Scientist: The target is a DUF429 domain-containing protein from the Bacteroidota/Chlorobiota group: MEKIVIGLDLAGNPKNPTGFCVLHDFIGKVKILKTDEEILERIFETNPEVVAIDSPLSLEDRICDRLLKKYGVMPVKLKSIYNLGTRAIHLVEKILTKIDTKIIEVFPTGTAKILGVYSKNYKEKQNLIKDKLSIRFKEDLTKDELDSVLCALTGLLYMSNLTQDLGDEKGKITIPLEKNTETTIIKIQSMNIFVEKWV

The starting nanobody is: QVQLVESGGGLVQPGGSLRLSCVDSRSTLSLYFLNWYRQAPGKERELVAALNIFDNPAYADSVKGRFTISRDNAKNTVYLQMRDLKPEDTAVYYCNLELYGSRDEGPWGQGTQVTVSS

Computed backbone of the complex, before any changes:
Amino acid sequence: MEKIVIGLDLAGNPKNPTGFCVLHDFIGKVKILKTDEEILERIFETNPEVVAIDSPLSLEDRICDRLLKKYGVMPVKLKSIYNLGTRAIHLVEKILTKIDTKIIEVFPTGTAKILGVYSKNYKEKQNLIKDKLSIRFKEDLTKDELDSVLCALTGLLYMSNLTQDLGDEKGKITIPLEKNTETTIIKIQSMNIFVEKWV
Amino acid sequence: QVQLVESGGGLVQPGGSLRLSCVDSRSTLSLYFLNWYRQAPGKERELVAALNIFDNPAYADSVKGRFTISRDNAKNTVYLQMRDLKPEDTAVYYCNLELYGSRDEGPWGQGTQVTVSS
């Protein structure tokens, strides 16, 4: 019954904020983290079923990047994306050394676009998520916190068989089902998700 | 192999009401998301109502305010109360139980036919 999902909006540079969301029994708690040690400590404390990471988890030339170009995926060959992926792979190796969890690559912008809650303005995006998905927020979130919520939501949808994987053995990105999004939205609404900052 | 048994369908006039039931005596309903889907001829199956493990419901826009999903755990039964029925509600209705956090699709029944016509 207790299923824990982590959403990680990973920054490529550790001096920049990383959004971290834990979903437990449809209650989401968000925090900004920076160092790998902080991120690993929080993951190990929660022992999640799924860690959904907004980062490449492989550094090869990947079909998934081309398939998701329509949603704005940037390819691994870009230096900033390559550096992000290098950090993520290192984190994943440490995670899997210590706990048995499922790691998935997610794309929060794609999730928002598929579910019809995307906005370039992150405050508008939070209102769309609240109104269309019936996700309750105690307070306004930063961009990185909000994107981590979308990462965690994608992980939750993965556990509910409401996602598809795009790509092949060189890299896969998990996104919500592109067909029958009304079903996915109704399922999310029924979860009655509540999100607050983790203080 | 265990099947869900839907019942309560039938022929009704527009504006009428029906209550659908779904029974699975082997399941503990409190552990499951409860779903009602429908499928009209030539159309894909669509979710019309869902009820989470904490009894929070959600509905398709087409049925909001007219349909109510509920359960009776003592009877191991899921209900769909349908009111103000319209011709476009004509379909075979299926219940589905979904174990939270499971990647396996839960069982399906044979469905019950609802026909709304003059």
């Amino acid at each position: 019954m207790e299923k824990i999902v982590i959403g990680l909006d990973l920054a490529g540079n550790p001096k920049n904020p990383t959004g971290f969301c834990v979903l437990h029994d449809f209650i989401g708690k968000v925090k900004i983290l920076k160092t790998d040690e902080e991120i690993l400590e929080r993951i190990f404390e929660t022992n999640p079923e799924v860690v959904a990471i907004d980062s490449p988890l492989s550094l090869e030339d990947r079909i998934c990047d081309r398939l998701l170009k329509k949603y704005g995926v940037m390819p691994v060959k870009l230096k900033s994306i390559y550096n992000l992926g290098t950090r993520a792979i290192h984190l994943v190796e440490k995670i899997l050394t210590k706990i048995d969890t499922k790691i998935i690559e997610v794309f929060p912008t794609g999730t928002a676009k598929i579910l019809g809650v995307y906005s370039k303005n992150y405050k508008e995006k939070q209102n769309l998520i609240k109104d269309k998905l019936s996700i309750r927020f105690k307070e306004d979130l930063t961009k990185d916190e909000l994107d981590s919520v979308l990462c965690a939501l994608t992980g939750l949808l993965y556990m509910s068989n409401l996602t598809q994987d795009l790509g092949d053995e060189k890299g896969k990105i998990t996104i919500p089902l592109e067909k029958n999004t009304e079903t996915t939205i109704i399922k999310i609404q029924s979860m009655n998700i509540f999100v607050e900052k983790w203080v | 192999q265990v099947q869900l048994v839907e019942s309560g369908g039938g022929l009704v006039q527009p504006g009428g009401s029906l209550r659908l039931s779904c029974v699975d005596s082997r399941s503990t309903l409190s552990l499951y998301f409860l779903n009602w889907y429908r499928q009209a001829p030539g159309k894909e199956r669509e979710l019309v109502a869902a009820l989470n493990i904490f009894d929070n419901p959600a509905y398709a826009d087409s049925v909001k305010g007219r349909f109510t999903i509920s359960r009776d755990n003592a009877k191991n039964t899921v209900y769909l109360q349908m009111r103000d029925l319209k011709p476009e509600d004509t379909a075979v209705y299926y219940c589905n139980l979904e174990l939270y956090g499971s990647r396996d699709e839960g069982p399906w029944g044979q469905g019950t036919q609802v026909t709304v016509s003059s």

How does it sit?

Colleague: Numbering each chain sequentially, the binder's L47 and A58 lie against the target helix carrying I186, and its E98 forms a salt bridge with K187 there. The binder's F33, F54 and Y100 gather around target F26, while its R103 reaches target Y158 and N161. All structures and outcomes here are computed by prediction, with nothing measured.

Scientist: The first mutant has F33N in CDR1 and Y100F in CDR3. F33 rests on target F26 and M191, and Y100 on K3, F26 and L156.

Colleague: Predicted binding is greatly reduced. N33 makes no lasting contact, while F100 keeps the tyrosine's partners and adds M1. Lost packing around F26 may matter, but the missing hydroxyl could too.

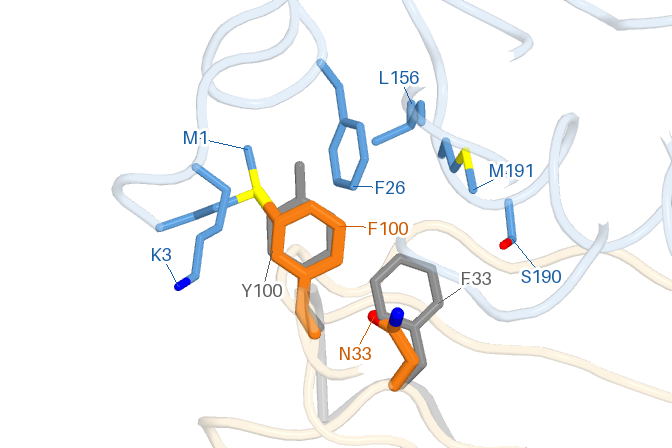
Y100F and F33N near target F26 and M191, with old side chains gray, new ones orange and target residues blue. Each close-up shows one of several predicted models, with close polar atoms joined by dashes; the text goes by what most predictions agree on, which may be fewer bonds.

Scientist: What about F54D and N56S in CDR2? F54 leans on target F26, and N56 on N192.

Colleague: The mutant comes out behind in the prediction. S56 hydrogen-bonds to target N192, and binder N35 to K187, but D54 only grazes N192. The new bonds probably cannot replace an aromatic partner for F26.

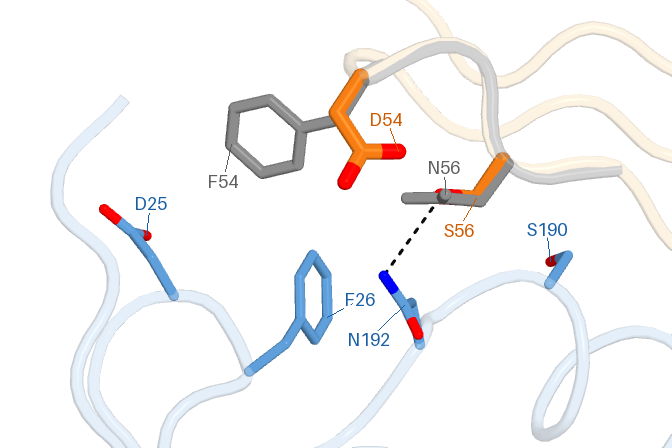
N56S and F54D near target F26 and N192.

Scientist: And D104E in CDR3, where the aspartate just brushes target N161?

Colleague: Predicted binding is improved, making this the incumbent. The longer glutamate also only brushes N161, so the contacts don't explain the gain.

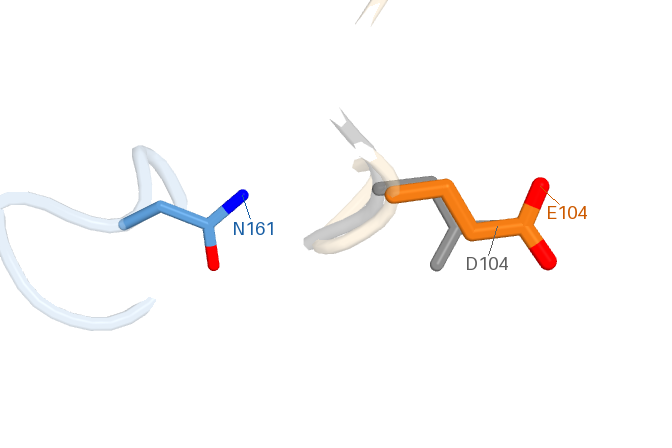
D104E beside target N161.

Scientist: Next come I53W, N56L and R103W. I53 now has no stable contact, N56 touches target N192, and R103 lies against and hydrogen-bonds to Y158 and N161.

Colleague: It is far inferior by the score, with no reliable placement on the target. Added bulk or lost polar groups could be responsible, but the substitutions can't be separated.

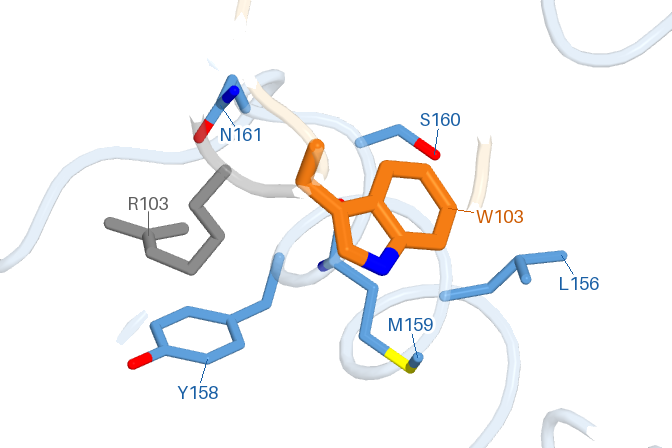
R103W near target Y158 and N161, laid onto the earlier design's pose.

Scientist: How about L34A, Y100R and E104D? L34 has no steady partner, Y100 covers target M1, K3, F26 and L156, and E104 grazes N161.

Colleague: This mutant is predicted to bind much more weakly, and its pose is uncertain. Arginine may be a poor replacement for a ring on that largely nonpolar patch, though the earlier glutamate gain is also undone.

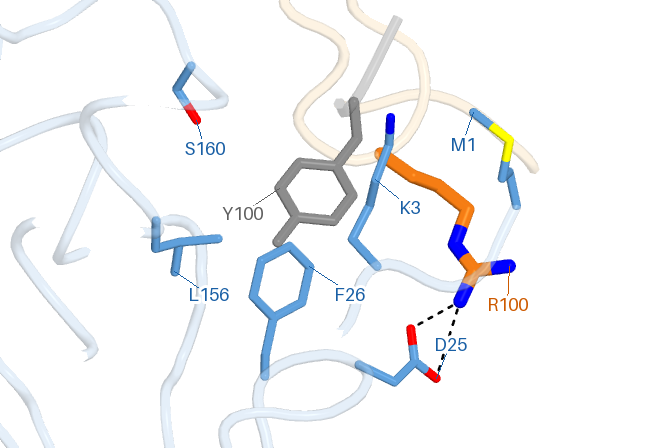
Y100R near target K3, F26 and L156.

Scientist: What does R103I do alone, given the arginine's hold on target Y158 and N161?

Colleague: It reduces predicted binding. Only the binder's backbone hydrogen bond to N161 survives. Isoleucine presumably lacks the reach and the donor groups to engage the Y158 backbone.

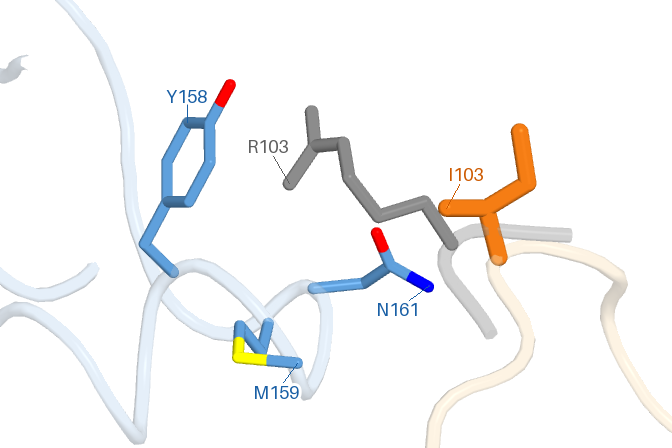
R103I near target Y158, M159 and N161.

Scientist: Take L31K and F33D in CDR1, with G101L in CDR3. L31 skims target M1, F33 contacts F26 and M191, and G101 is just within reach of K3 and M159.

Colleague: They come out ahead in the prediction, and all three enter the incumbent. K31 and D33 have no lasting contacts, but L101 nestles against target K3, F26, L156 and M159, and binder Y100 gains a hydrogen bond to D25. Leucine plausibly fills space that glycine leaves empty, offsetting the lost ring, though no mutant isolates it.

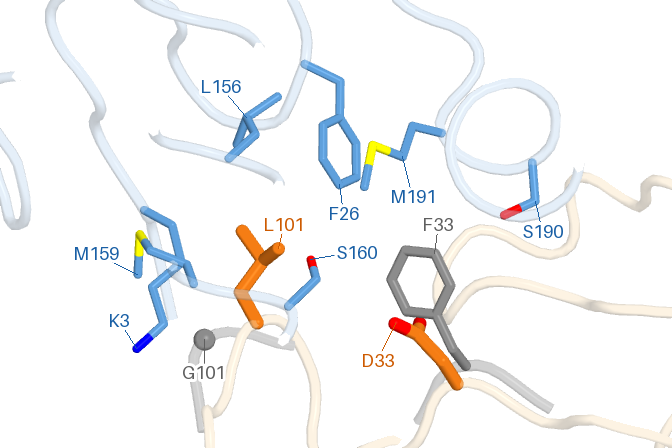
G101L and F33D near target F26, L156, M159 and M191.

Scientist: Now Y100R, L101G and E104D. Y100 touches target K3 and F26 and bonds to D25, L101 occupies the neighboring patch, and E104 has no steady contact.

Colleague: Predicted binding drops sharply, and no trustworthy pose emerges. Removing both side chains that cover this patch is a likely cause.

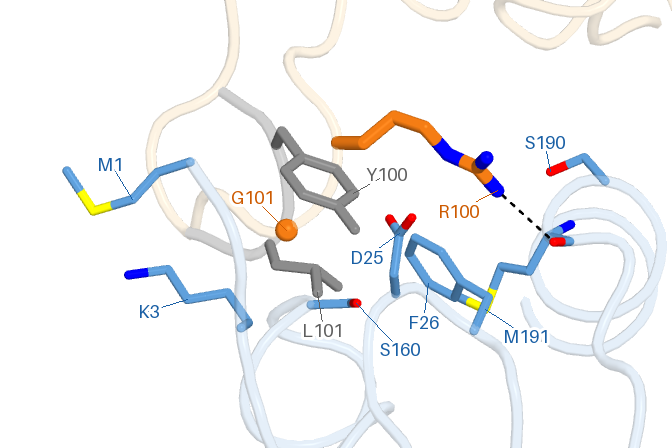
Y100R and L101G near target K3, D25 and F26.

Scientist: What of N52T and D55G in CDR2? N52 hydrogen-bonds to the backbone of target S190, while D55 has no regular partner.

Colleague: Predicted binding is essentially unchanged, so the incumbent stays. T52 keeps that bond and also touches target F26 and M191, while G55 stays out of contact. A small polar residue seems sufficient at 52.

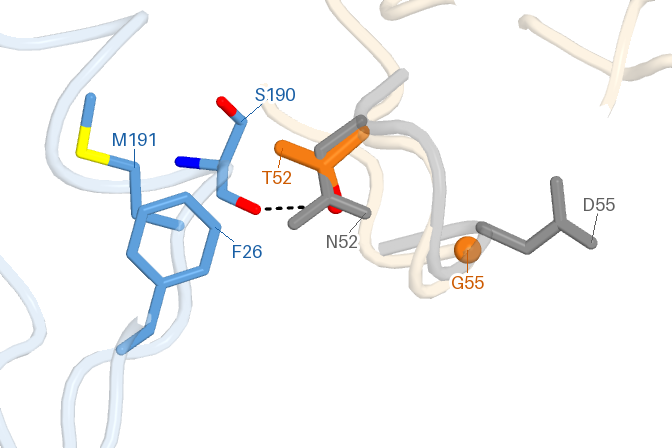
N52T and D55G near target F26, S190 and M191.

Scientist: Consider N52Q, E98Q and Y100L. The old residues bond to target S190, K187 and D25 respectively, and Y100 also touches K3 and F26.

Colleague: The mutant falls far behind in the prediction. Q52 touches F26 and S190 without the hydrogen bond, neutral Q98 loses the salt bridge, and L100 keeps only F26. These polar losses probably add up.

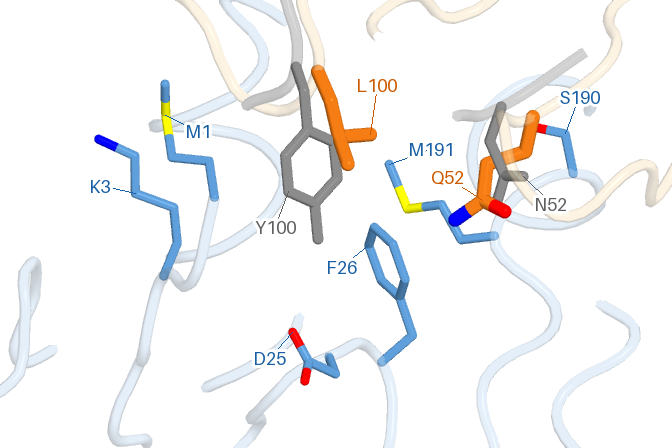
Y100L and N52Q near target D25, F26 and S190.

Scientist: And N52L with L101I? N52 bonds to target S190, and L101 sits against K3, F26, L156 and M159.

Colleague: Predicted binding is much weaker, without a dependable pose. Leucine's side chain cannot hydrogen-bond, and isoleucine branches closer to the backbone, so either might spoil the fit.

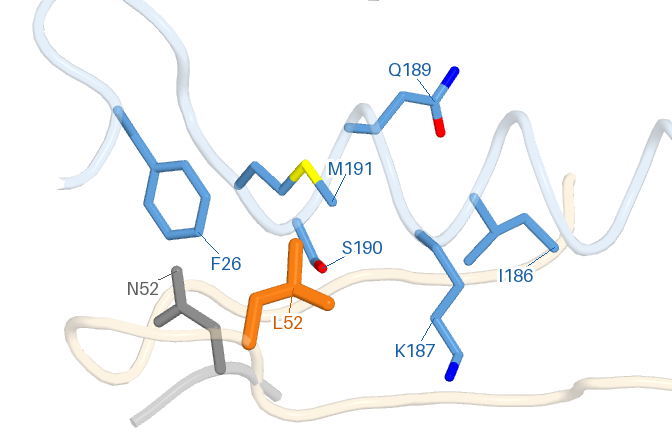
N52L near target S190 and M191, laid onto the earlier design's pose.

Scientist: What about R103L alone? The arginine now rests on target Y158 and M159, bonding to the Y158 backbone.

Colleague: It is far inferior by the score. Leucine keeps that packing and the backbone bond to N161, but loses the bond to Y158. That suggests arginine's charged tip supplies something packing cannot.

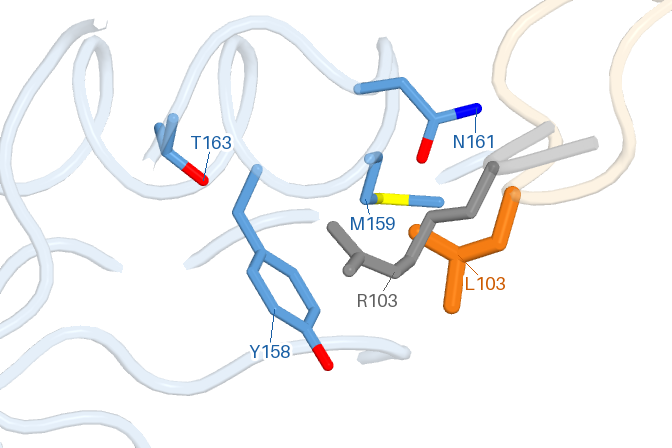
R103L near target Y158, M159 and N161.

Scientist: Next are Y100R and E105P in CDR3. Y100 engages target K3, D25 and F26, and E105 has no stable contact.

Colleague: Predicted binding is greatly reduced. R100 forms a salt bridge with D25 and touches F26, but binder F54 leaves F26. Binder D61 gains a backbone bond to target E182, bringing like charges together. The new salt bridge may not replace the ring, or proline may distort the loop.

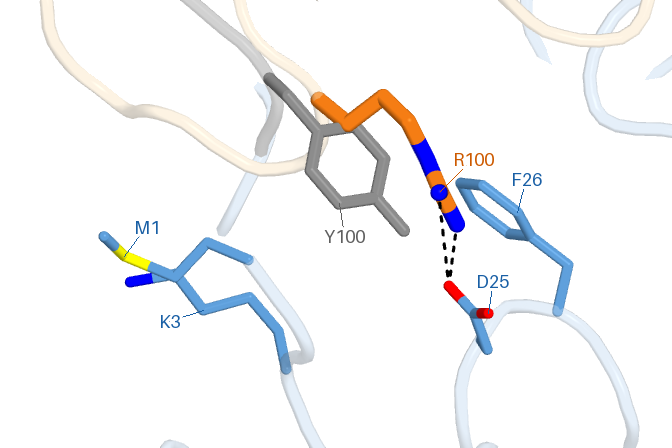
Y100R near target K3, D25 and F26.

Scientist: How does R103Y fare, replacing the arginine that holds target Y158, M159 and N161?

Colleague: It is predicted to bind far more weakly. Y103 lies on target L162, T183 and K187 instead, with a backbone bond to S160. Packing by binder N52 on S190, F54 on F26 and Y100 on K3 is lost, suggesting the whole binder shifts.

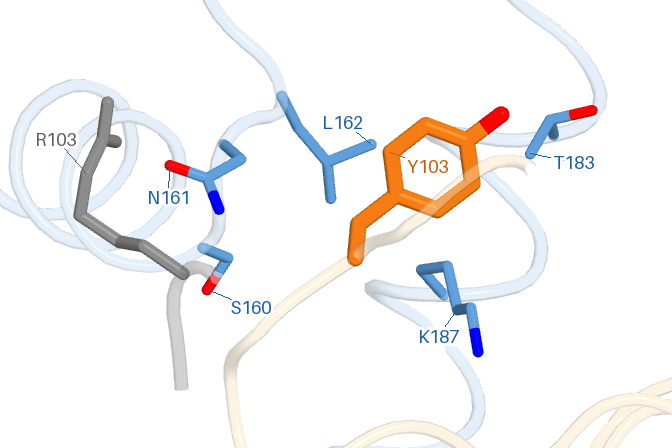
R103Y near target S160, L162, T183 and K187, with the old binder laid onto the new pose.

Scientist: Then F54Y and Y100I? Both old rings touch target F26, and Y100 also reaches K3 and D25.

Colleague: The pair comes out behind in the prediction. Y54 keeps F26 and bonds to D25, but I100 touches only target M1, which binder L101 now also meets. Supplying the D25 bond from elsewhere apparently doesn't make up for the ring at 100.

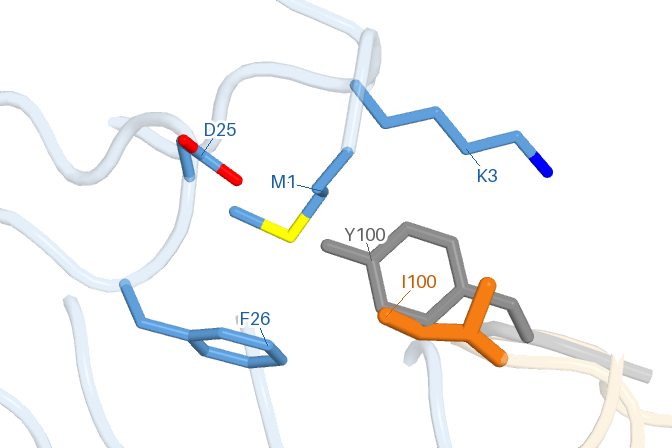
Y100I near target M1, K3, D25 and F26.

Scientist: What about N56Y, Y100P and L101Y? N56 touches target N192, Y100 bonds to D25, and L101 covers the patch from F26 to M159.

Colleague: Predicted binding is reduced. Y56 contacts S190 and N192, and Y101 keeps leucine's partners while bonding to the D25 backbone. P100 hardly reaches M1, so losing that tyrosine may outweigh the additions.

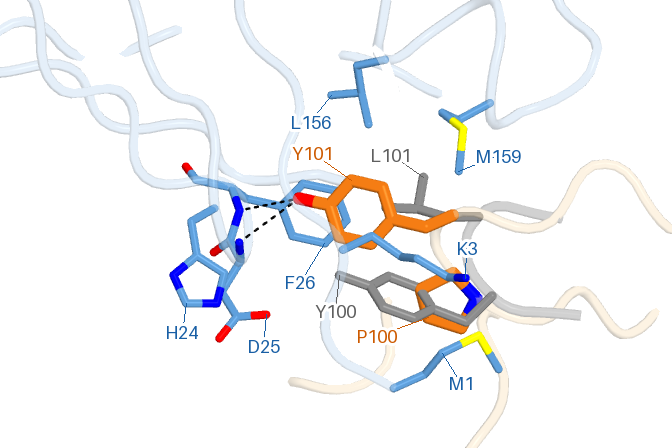
L101Y and Y100P near target D25, F26, L156 and M159.

Scientist: Take K31Y, D55G and E105P, one in each CDR. None of the old residues steadily touches the target.

Colleague: The mutant is far inferior by the score. The new residues make no steady contacts either, leaving the loss unexplained. E105P appears in two large declines, so loop distortion is possible, but it is never tested alone.

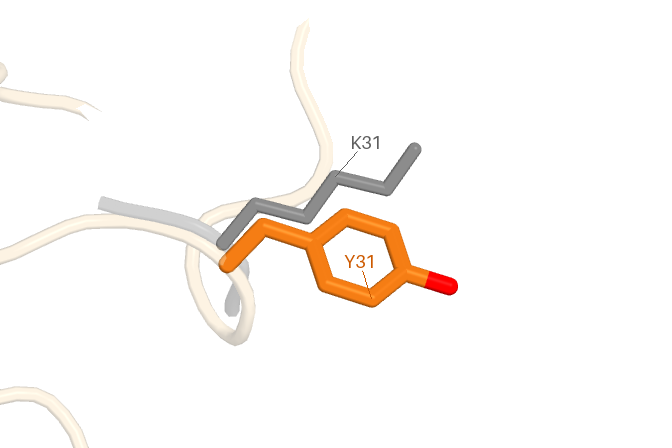
K31Y, with no target residue close enough to draw.

Scientist: And T28E in CDR1 with D55G, again at positions without lasting contacts?

Colleague: Predicted binding is improved, and both substitutions join the incumbent. Neither gains a contact, so any effect on loop shape or charge is conjecture.

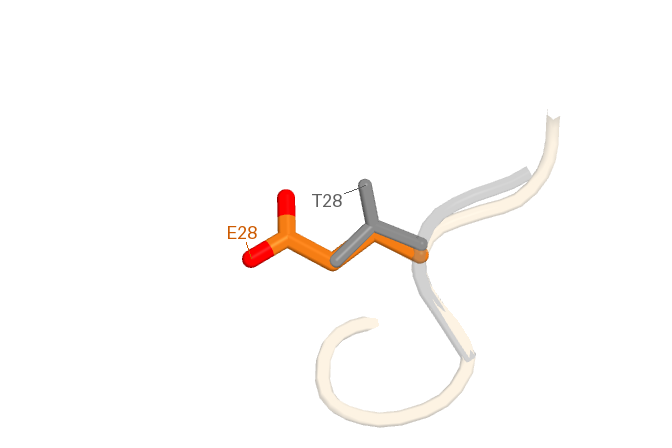
T28E, with no target residue near enough to show.

Scientist: Which design is best overall?

Colleague: That one, carrying T28E, L31K, F33D, D55G, G101L and D104E. It has a confidently modelled interface and is predicted to bind far more tightly than the start: QVQLVESGGGLVQPGGSLRLSCVDSRSELSKYDLNWYRQAPGKERELVAALNIFGNPAYADSVKGRFTISRDNAKNTVYLQMRDLKPEDTAVYYCNLELYLSREEGPWGQGTQVTVSS

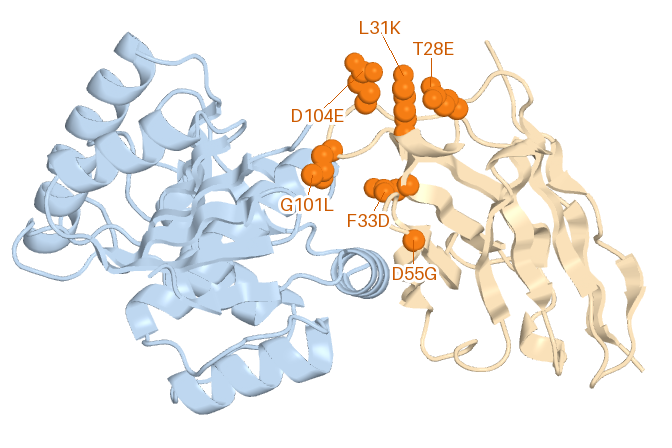
The final complex, target pale blue and binder pale orange, with side chains that differ from the start as orange spheres.

Scientist: So what does this target want from a binder?

Colleague: The predictions favor nonpolar cover for the target's patch around F26, L156 and M159, supplied by an aromatic residue at binder 54, tyrosine at 100 and leucine at 101, with the tyrosine also bonding to target D25. They favor arginine at 103 for the Y158 backbone, the best-isolated preference, and glutamate over aspartate at 104.

Along the target helix, the favored design keeps binder E98 and N35 paired with K187, L47 and A58 against I186, and a small polar residue at 52 for the S190 backbone. The predictions argue against hydrophobic or aromatic replacements at 103 and, less cleanly because other substitutions accompany them, against giving up the tyrosine at 100, enlarging residue 52 or placing proline at 105.